Mutations in an antibody Fv designed against a DUF2007 domain-containing protein

Target, a DUF2007 domain-containing protein from Bacteroidota: MEENEDYKRIYTGPTVIIKMLQSHLEEVDIYPIVKDNLSSGTWGGFGGVPGMIQLFVHRDEYDKAEKIVEDVLKNMESE

Starting Fv, with heavy (HC) and light (LC) variable domains: VH: QVQLVQSGAEVKKPGASVKVSCKASGYILDSDRMHWVRQAPGQGLEWMGEIKLSTGLVNYNEKFNTRVTMTRDTSTSTVYMELSSLRSEDTAVYYCVLGRKDDDGLRLLYWGQGTTVTVSS VL: DIQLTQSPSFLSASVGDRVTITCSASTSSNSFEWYQQKPGKAPKLLIYTVSNLHSGVPSRFSGSGSGTEFTLTISSLQPEDFATYYCHQYYGGLPTFGQGTKLEIK

Computed backbone of the complex, before any changes:
């Protein structure tokens, strides 16, 4: 996927985490774009690890989305 | 009052990696982030990325996304920036910077002393 | 793409002069700051959120602006103000610096 200049990557990780983040973001009307690097062939940061997915949000929503992502990830660690 | 102390100067060959450390001391808020900013000789400031100290969540400048890794060690109050596949244009002073983002915007409040990285054959 | 363009890139002035540096932004974010850097040293925050003076910064420094045009003013230039000045803006997860303005004292 060619990111247009208005979208920013906010998380990279396994599919189960991506779906959880997507669900939480959609509850507040933030609709992220999900990119699967294995299917695109353009990303090599994690060397083809299955389930490594990128999550993008619009820059106008980035700060709100980042707080949600951080809260979700923090709650997973504390449990 | 926060103090940031960085690791010493590095000389590297093209293709190598460098890992710069930044040890923080003082009063640090849960919302604080460690930023990395570099400055090539005679050039301006270039933001490389940030790591949130409380969660380890990273945000990289897309220019460096495939080559930069930022990590933290909470037990030693130290953050690390690793830059791989070094090129001569990566020669610069690298600063760690404690940044605070709130209703007053993003303030880059406390700067380390800088670490000179020289990449030459 | 977010860009900041400072003007002028180089400025020579005398002690006591009023100096103005401008920065043109591609976005209107008010997360907008000015930093001072002296040779061989790390930058220091001067102004945050367009116009707020950071603690310990002399009152001869001031910031203003709205929309996409921002200014830093030094009301009476002092010898210790010889430095390079950078504007900075944050928008959508991206901190961006201007190219810098080198201020020399005649």
């Amino acid at each position: 996927m060619e990111e247009n200049e208005d979208y920013k990557r906010i998380y990279t990780g396994p599919t189960v985490i991506i779906k959880m983040l997507q669900s939480h973001l959609e509850e507040v009307d933030i609709y992220p774009i999900v990119k699967d690097n294995l299917s695109s062939g353009t990303w090599g940061g994690f060397g083809g690890v299955p389930g490594m997915i990128q999550l993008f949000v619009h820059r106008d929503e980035y700060d709100k989305a980042e707080k949600i992502v951080e809260d979700v990830l923090k709650n997973m660690e504390s449990e | 009052q926060v103090q940031l102390v960085q690791s010493g100067a590095e000389v590297k060959k093209p293709g190598a990696s460098v890992k710069v450390s930044c040890k923080a001391s003082g009063y640090i808020l849960d919302s604080d982030r460690m930023h990395w900013v570099r400055q090539a000789p005679g050039q301006g400031l270039e933001w490389m990325g940030e790591i949130k100290l409380s969660t380890g969540l990273v945000n990289y400048n897309e220019k460096f996304n495939t080559r930069v890794t930022m990590t933290r060690d909470t037990s030693t109050s130290t953050v690390y920036m690793e830059l791989s596949s070094l090129r001569s244009e990566d020669t610069a002073v690298y600063y760690c910077v404690l940044g605070r983002k709130d209703d007053d915007g993003l303030r880059l409040l406390y700067w380390g002393q800088g670490t000179t990285v020289t990449v030459s054959s | 793409d977010i860009q900041l363009t400072q003007s002028p890139s180089f400025l020579s002035a005398s002690v006591g002069d009023r100096v103005t540096i401008t920065c043109s932004a591609s976005t209107s974010s008010n997360s907008f700051e000015w930093y001072q850097q002296k040779p061989g040293k790390a930058p220091k925050l001067l102004i945050y959120t367009v116009s707020n003076l950071h603690s310990g910064v002399p009152s001869r420094f001031s910031g203003s602006g709205s929309g996409t045009e921002f200014t830093l003013t030094i009301s009476s230039l002092q010898p210790e103000d010889f430095a390079t000045y950078y504007c900075h803006q944050y928008y959508g997860g991206l901190p961006t610096f201007g190219q810098g303005t080198k201020l020399e004292i005649k």

The site combined a strand of the target, K8 to Y11, with a helical surface from R59 to E77. That surface carried the acidic D60, D63, E66 and E70, alongside the hydrophobic V69 and L73. Numbering is sequential along each chain, and residues without an HC or LC label belong to the target. All structures, and all judgments of whether binding rose, fell or held, came from computation rather than measurement. Each design was made from, and compared with, the best one so far, called the parent.

Swapping in LC Y91D was predicted to leave the Fv a weaker binder. In the parent, this CDR-L3 tyrosine hydrogen-bonded to D60. Aspartate is much shorter and would bring a negative charge toward an acidic partner, which may explain the loss. The variant could not be placed reliably on the target, and the parent was kept.

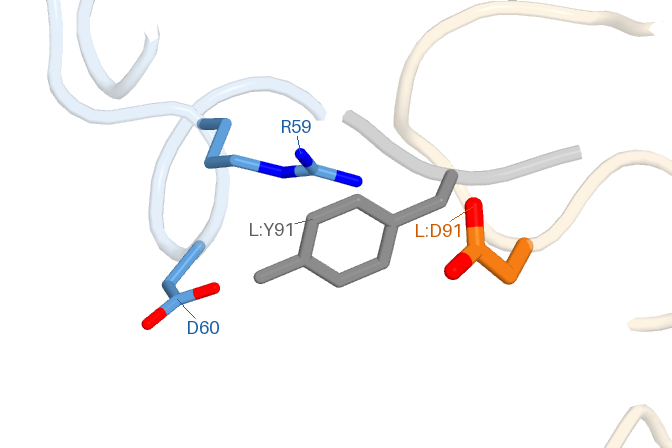
LC Y91D near R59 and D60, with the old side chain in gray, the new one in orange and target residues in blue. Here and below, any dashes link polar atoms that lie close in one sampled model; some don't hold up in repeat predictions, and the text doesn't count them.

HC K101L made predicted binding weaker. The lysine, in CDR-H3, had formed salt bridges with D63 and E66. Leucine offers these carboxylates neither charge nor hydrogen bonds, so the position probably needed its amine. No dependable model of the complex emerged, and the lysine stayed.

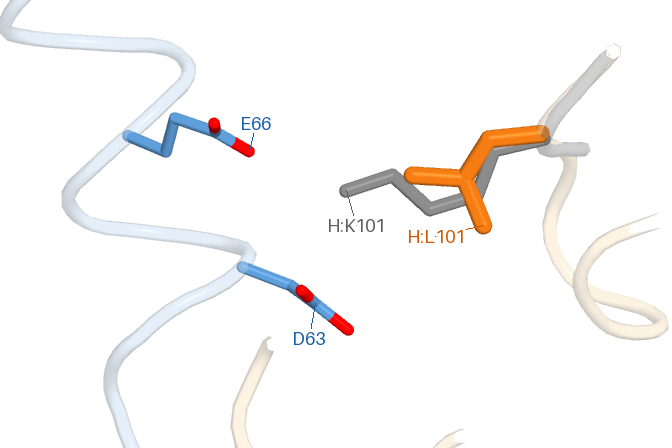
HC K101L near D63 and E66, with the variant overlaid on the parent's pose.

HC N59Y was judged likely to be detrimental to binding relative to the parent. This CDR-H2 asparagine had hydrogen-bonded to K8 on the target's strand. A tyrosine may have been too large to keep that arrangement, although its contacts were too uncertain to tell. The mutation was dropped.

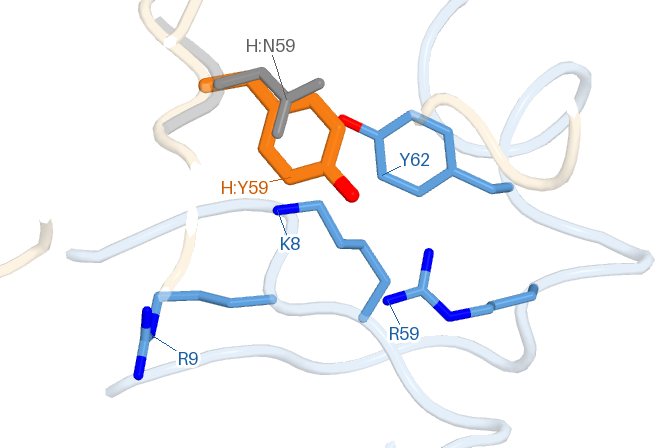
HC N59Y overlaid on the parent's pose, with K8, R9, R59 and Y62.

With HC L57T, the Fv was expected to grip the target less well. The leucine, also in CDR-H2, had rested against Y11 and E70. The shorter, more polar threonine would presumably cover less of the Y11 ring. The variant had no well-defined binding mode, and leucine was retained.

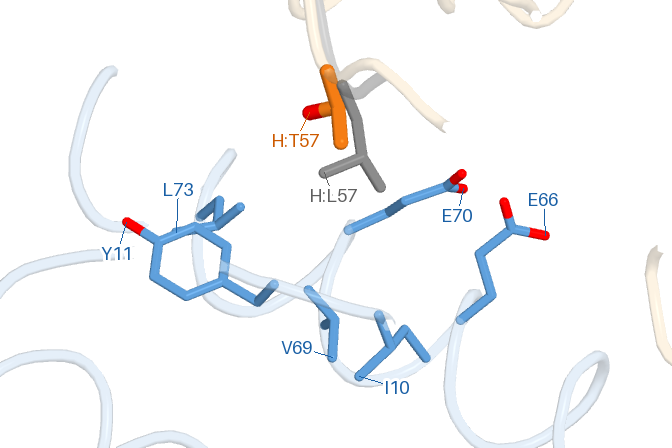
HC L57T overlaid on the parent's pose, with I10, Y11, E66, V69, E70 and L73.

Introducing LC Y91N gave a weaker predicted binder, again without a trustworthy placement. Asparagine is neutral and can donate a hydrogen bond, so charge repulsion could not be the whole story at this position. Both it and aspartate lack the ring and reach of the tyrosine that had bonded to D60. The parent was unchanged.

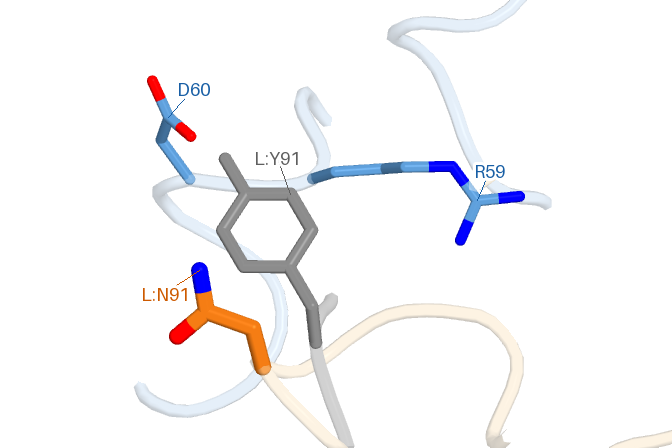
LC Y91N near R59 and D60, overlaid on the parent's pose.

HC R33Q, LC Y90L and LC L94V together made predicted binding stronger. In CDR-H1, HC R33 had formed salt bridges with E66 and E70, whereas the glutamine made no lasting contact. In CDR-L3, LC L90 lay against D63, to which the tyrosine had hydrogen-bonded, and position 94 went from grazing R59 to grazing K8. Nearby, HC K52 gained packing and a salt bridge with E66, and HC S54 settled against K74. HC L57 left E70, the backbone of HC Y60 lost its bond to K8, and HC E62 moved away from the like-charged E3. The benefit may have come from this wider rearrangement, but it could not be assigned to any one mutation. This design became the parent.

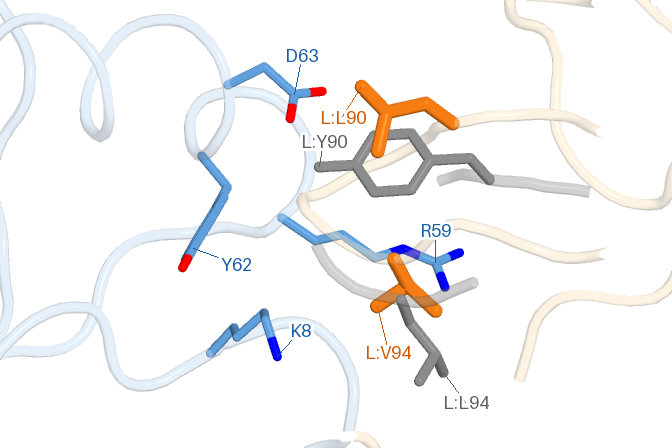
LC Y90L and LC L94V, with K8, R59, Y62 and D63.

The reversion HC Q33R was predicted to be highly detrimental relative to the new parent. Although the glutamine had no steady partner, restoring arginine left the Fv without a credible bound position. The earlier contacts did not explain this, since arginine had paired with E66 and E70 in the starting design. Glutamine was kept.

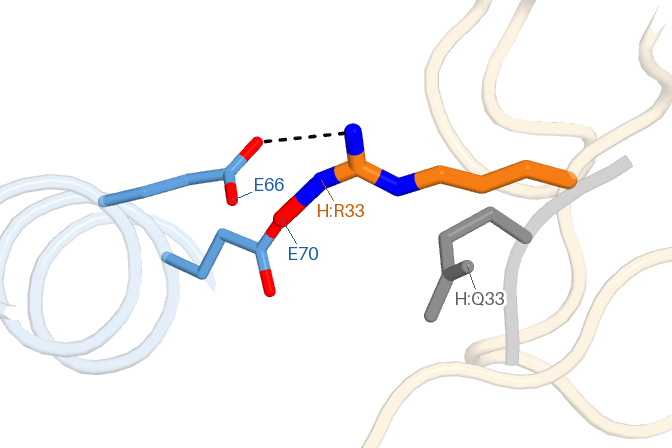
HC Q33R, with E66 and E70.

With HC K52L, the modelled grip on the target was far worse. This CDR-H2 lysine had lain along E66 and E70 and formed a salt bridge with E66. Leucine keeps some hydrocarbon surface but removes the charge, likely a poor trade beside these glutamates. Its contacts could not be established, and the mutation was discarded.

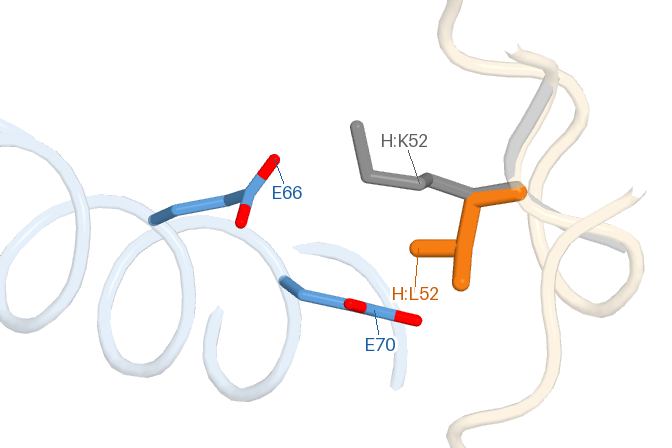
HC K52L near E66 and E70, overlaid on the parent's pose.

Swapping in LC Y91H was predicted to leave the Fv a much weaker binder. In this parent the tyrosine packed against R59 and D60 as well as hydrogen-bonding to D60. Histidine is aromatic and can donate a hydrogen bond, but it gave no reliable complex either. Like aspartate and asparagine, it was probably too short to do both jobs, and tyrosine stayed.

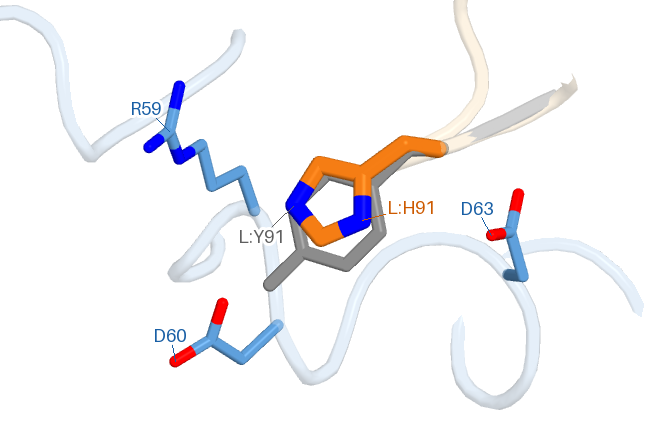
LC Y91H overlaid on the parent's pose, with R59, D60 and D63.

HC S31Y, HC L57F and LC G93W together made computed binding much weaker. HC S31 in CDR-H1 had no persistent contact, HC L57 had packed against Y11 and L73, and the backbone of LC G93 in CDR-L3 had hydrogen-bonded to D63. Each mutation added aromatic bulk, so crowding or a distorted loop was plausible. With no clear placement and no separate tests, the cause remained open. None was carried forward.

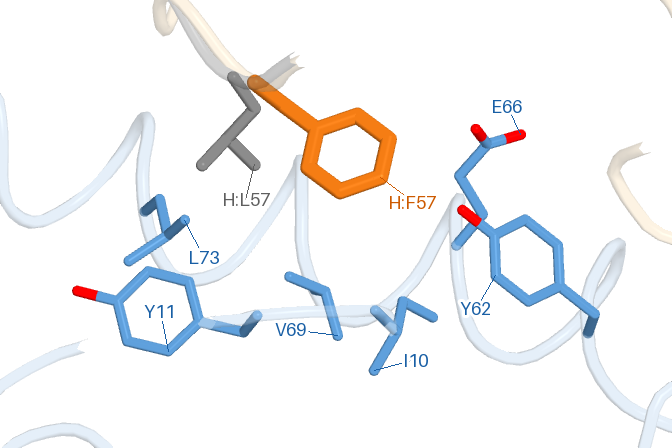
HC L57F overlaid on the parent's pose, with I10, Y11, Y62, E66, V69 and L73.

HC T55V was judged likely to benefit binding relative to the parent. The CDR-H2 threonine had only brushed E70, L73 and K74, while valine packed against L73 and K74. Valine has nearly the same shape, with a methyl in place of the hydroxyl, which probably suited the leucine and the hydrocarbon stem of the lysine. HC N65 gained a hydrogen bond to R9, while HC S54 lost its packing on K74 and LC G92 its backbone bond to D63. This design became the parent.

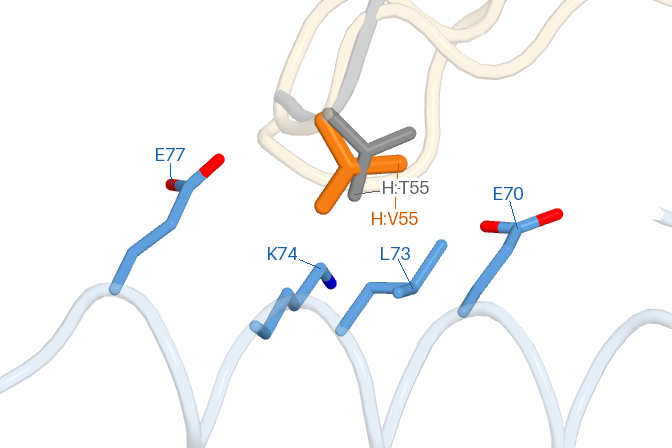
HC T55V, with E70, L73, K74 and E77.

With the reversion LC L90Y, the Fv was predicted to grip the target better. The leucine had by now only a glancing contact with D63, whereas tyrosine both packed against it and hydrogen-bonded to it, as suits a ring bearing a hydroxyl. HC L57 also reached V69, HC E62 formed a salt bridge with R9, and the LC Y91 backbone bonded to R59, though the LC G93 backbone let go of D63. This suggested that the earlier triple mutant had improved despite LC Y90L. The tyrosine was carried forward in the new parent.

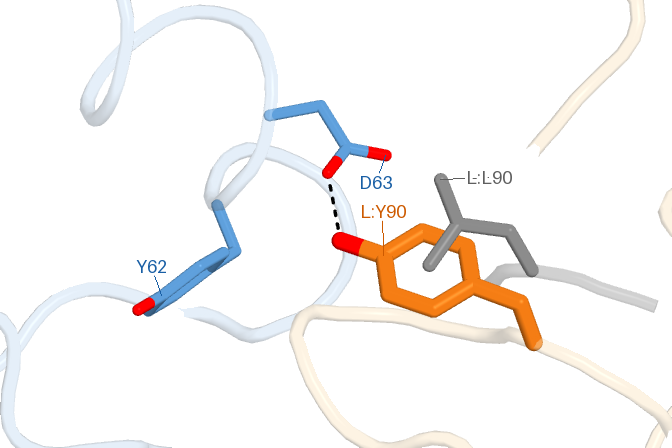
LC L90Y, with Y62 and D63.

Putting HC Q33R into this parent was predicted to leave an about equally good binder. Unlike the unengaged glutamine, arginine formed salt bridges with E66 and E70, and HC K101 gained one with D63. These brought no clear advantage, perhaps because pairing charges also costs them their contact with water. The same mutation had fared far worse before HC T55V and LC L90Y were present, so its effect appeared to depend on the background. The parent kept its glutamine.

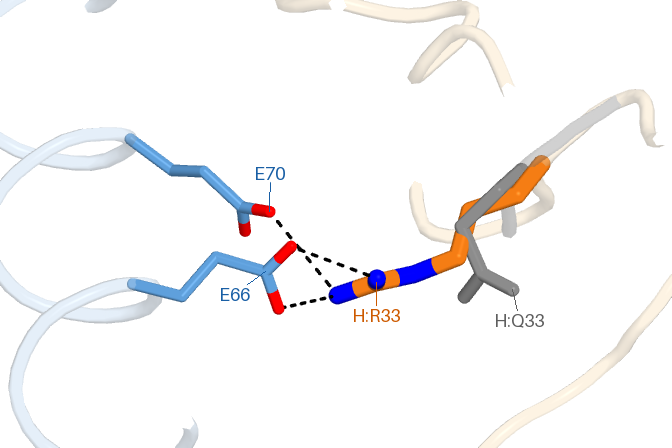
HC Q33R beside E66 and E70.

HC V55F, LC Y91F and LC G93A together made predicted binding far weaker. HC V55 had packed on L73 and K74, LC Y91 had packed on and bonded to R59 and D60, and LC G93 had lightly touched K8, Y62 and D63. Phenylalanine may have been too large at HC 55, and at LC 91 it removed the hydroxyl available to D60. Alanine may have constrained CDR-L3. The bound arrangement was uncertain and these effects could not be separated, so the whole set was dropped.

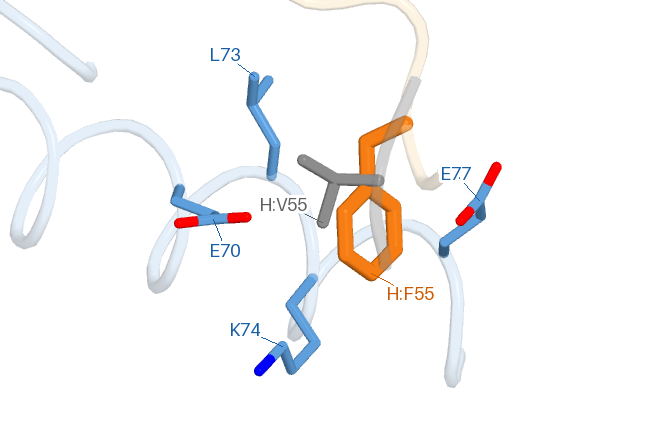
HC V55F, with E70, L73, K74 and E77.

HC K52L, made in this later parent, was again predicted to be highly detrimental to binding. The lysine had still packed along E66 and E70 and paired with E66, and the leucine variant again found no dependable placement. The same result in both backgrounds supported a need for positive charge here, and the lysine stayed.

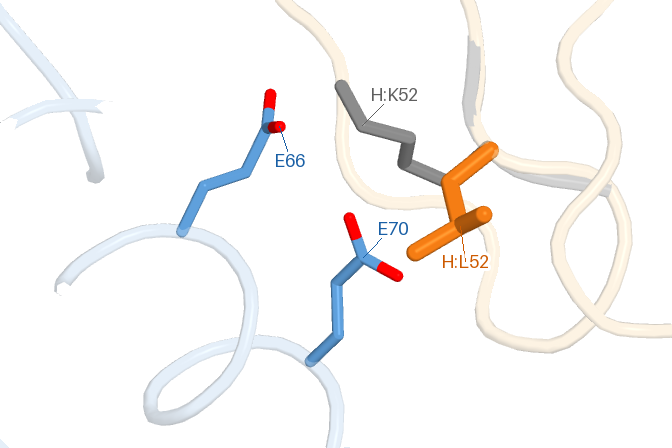
HC K52L overlaid on the parent's pose, beside E66 and E70.

The best design overall was the one obtained with LC L90Y. It differed from the start by HC R33Q, HC T55V and LC L94V, had a confidently modelled interface, and was predicted to bind far better.

Final Fv: VH: QVQLVQSGAEVKKPGASVKVSCKASGYILDSDQMHWVRQAPGQGLEWMGEIKLSVGLVNYNEKFNTRVTMTRDTSTSTVYMELSSLRSEDTAVYYCVLGRKDDDGLRLLYWGQGTTVTVSS VL: DIQLTQSPSFLSASVGDRVTITCSASTSSNSFEWYQQKPGKAPKLLIYTVSNLHSGVPSRFSGSGSGTEFTLTISSLQPEDFATYYCHQYYGGVPTFGQGTKLEIK

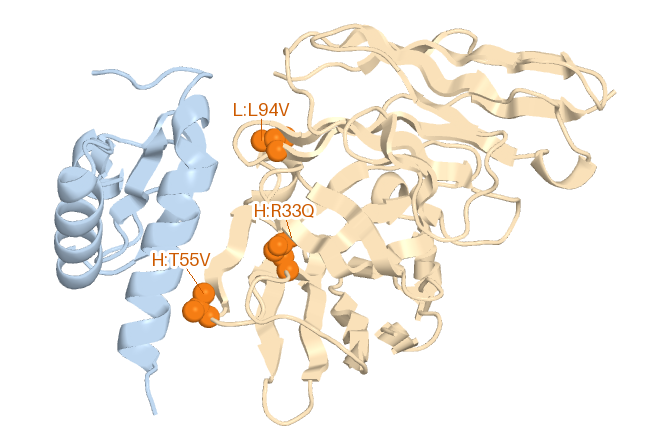
The final complex, with the target in pale blue, the Fv in pale orange and side chains that differ from the start as orange spheres.

The predictions favored lysines at HC 52 and HC 101 facing the acidic surface around E66, and tyrosines at LC 90 and LC 91 to pack against and hydrogen-bond to D63 and D60. They favored aliphatic side chains on the hydrophobic patch, with HC V55 on L73 and K74 and HC L57 on Y11, V69 and L73. The strand was met by the small, polar HC N59 at K8 and by HC E62 at R9. LC V94 packed on K8 and R59, though its own contribution was never isolated. At the far end of the helical surface, HC D30 paired with K74 and HC R72 with E77, but neither was varied.

The models argued against leucine in place of either lysine, shorter residues at LC 91, threonine at HC 57 and tyrosine at HC 59. Combinations that added aromatic bulk to CDR-H2 while replacing LC G93 also fared poorly. Extra salt bridges were not enough to raise predicted binding, and at HC 33 a neutral glutamine served at least as well as arginine.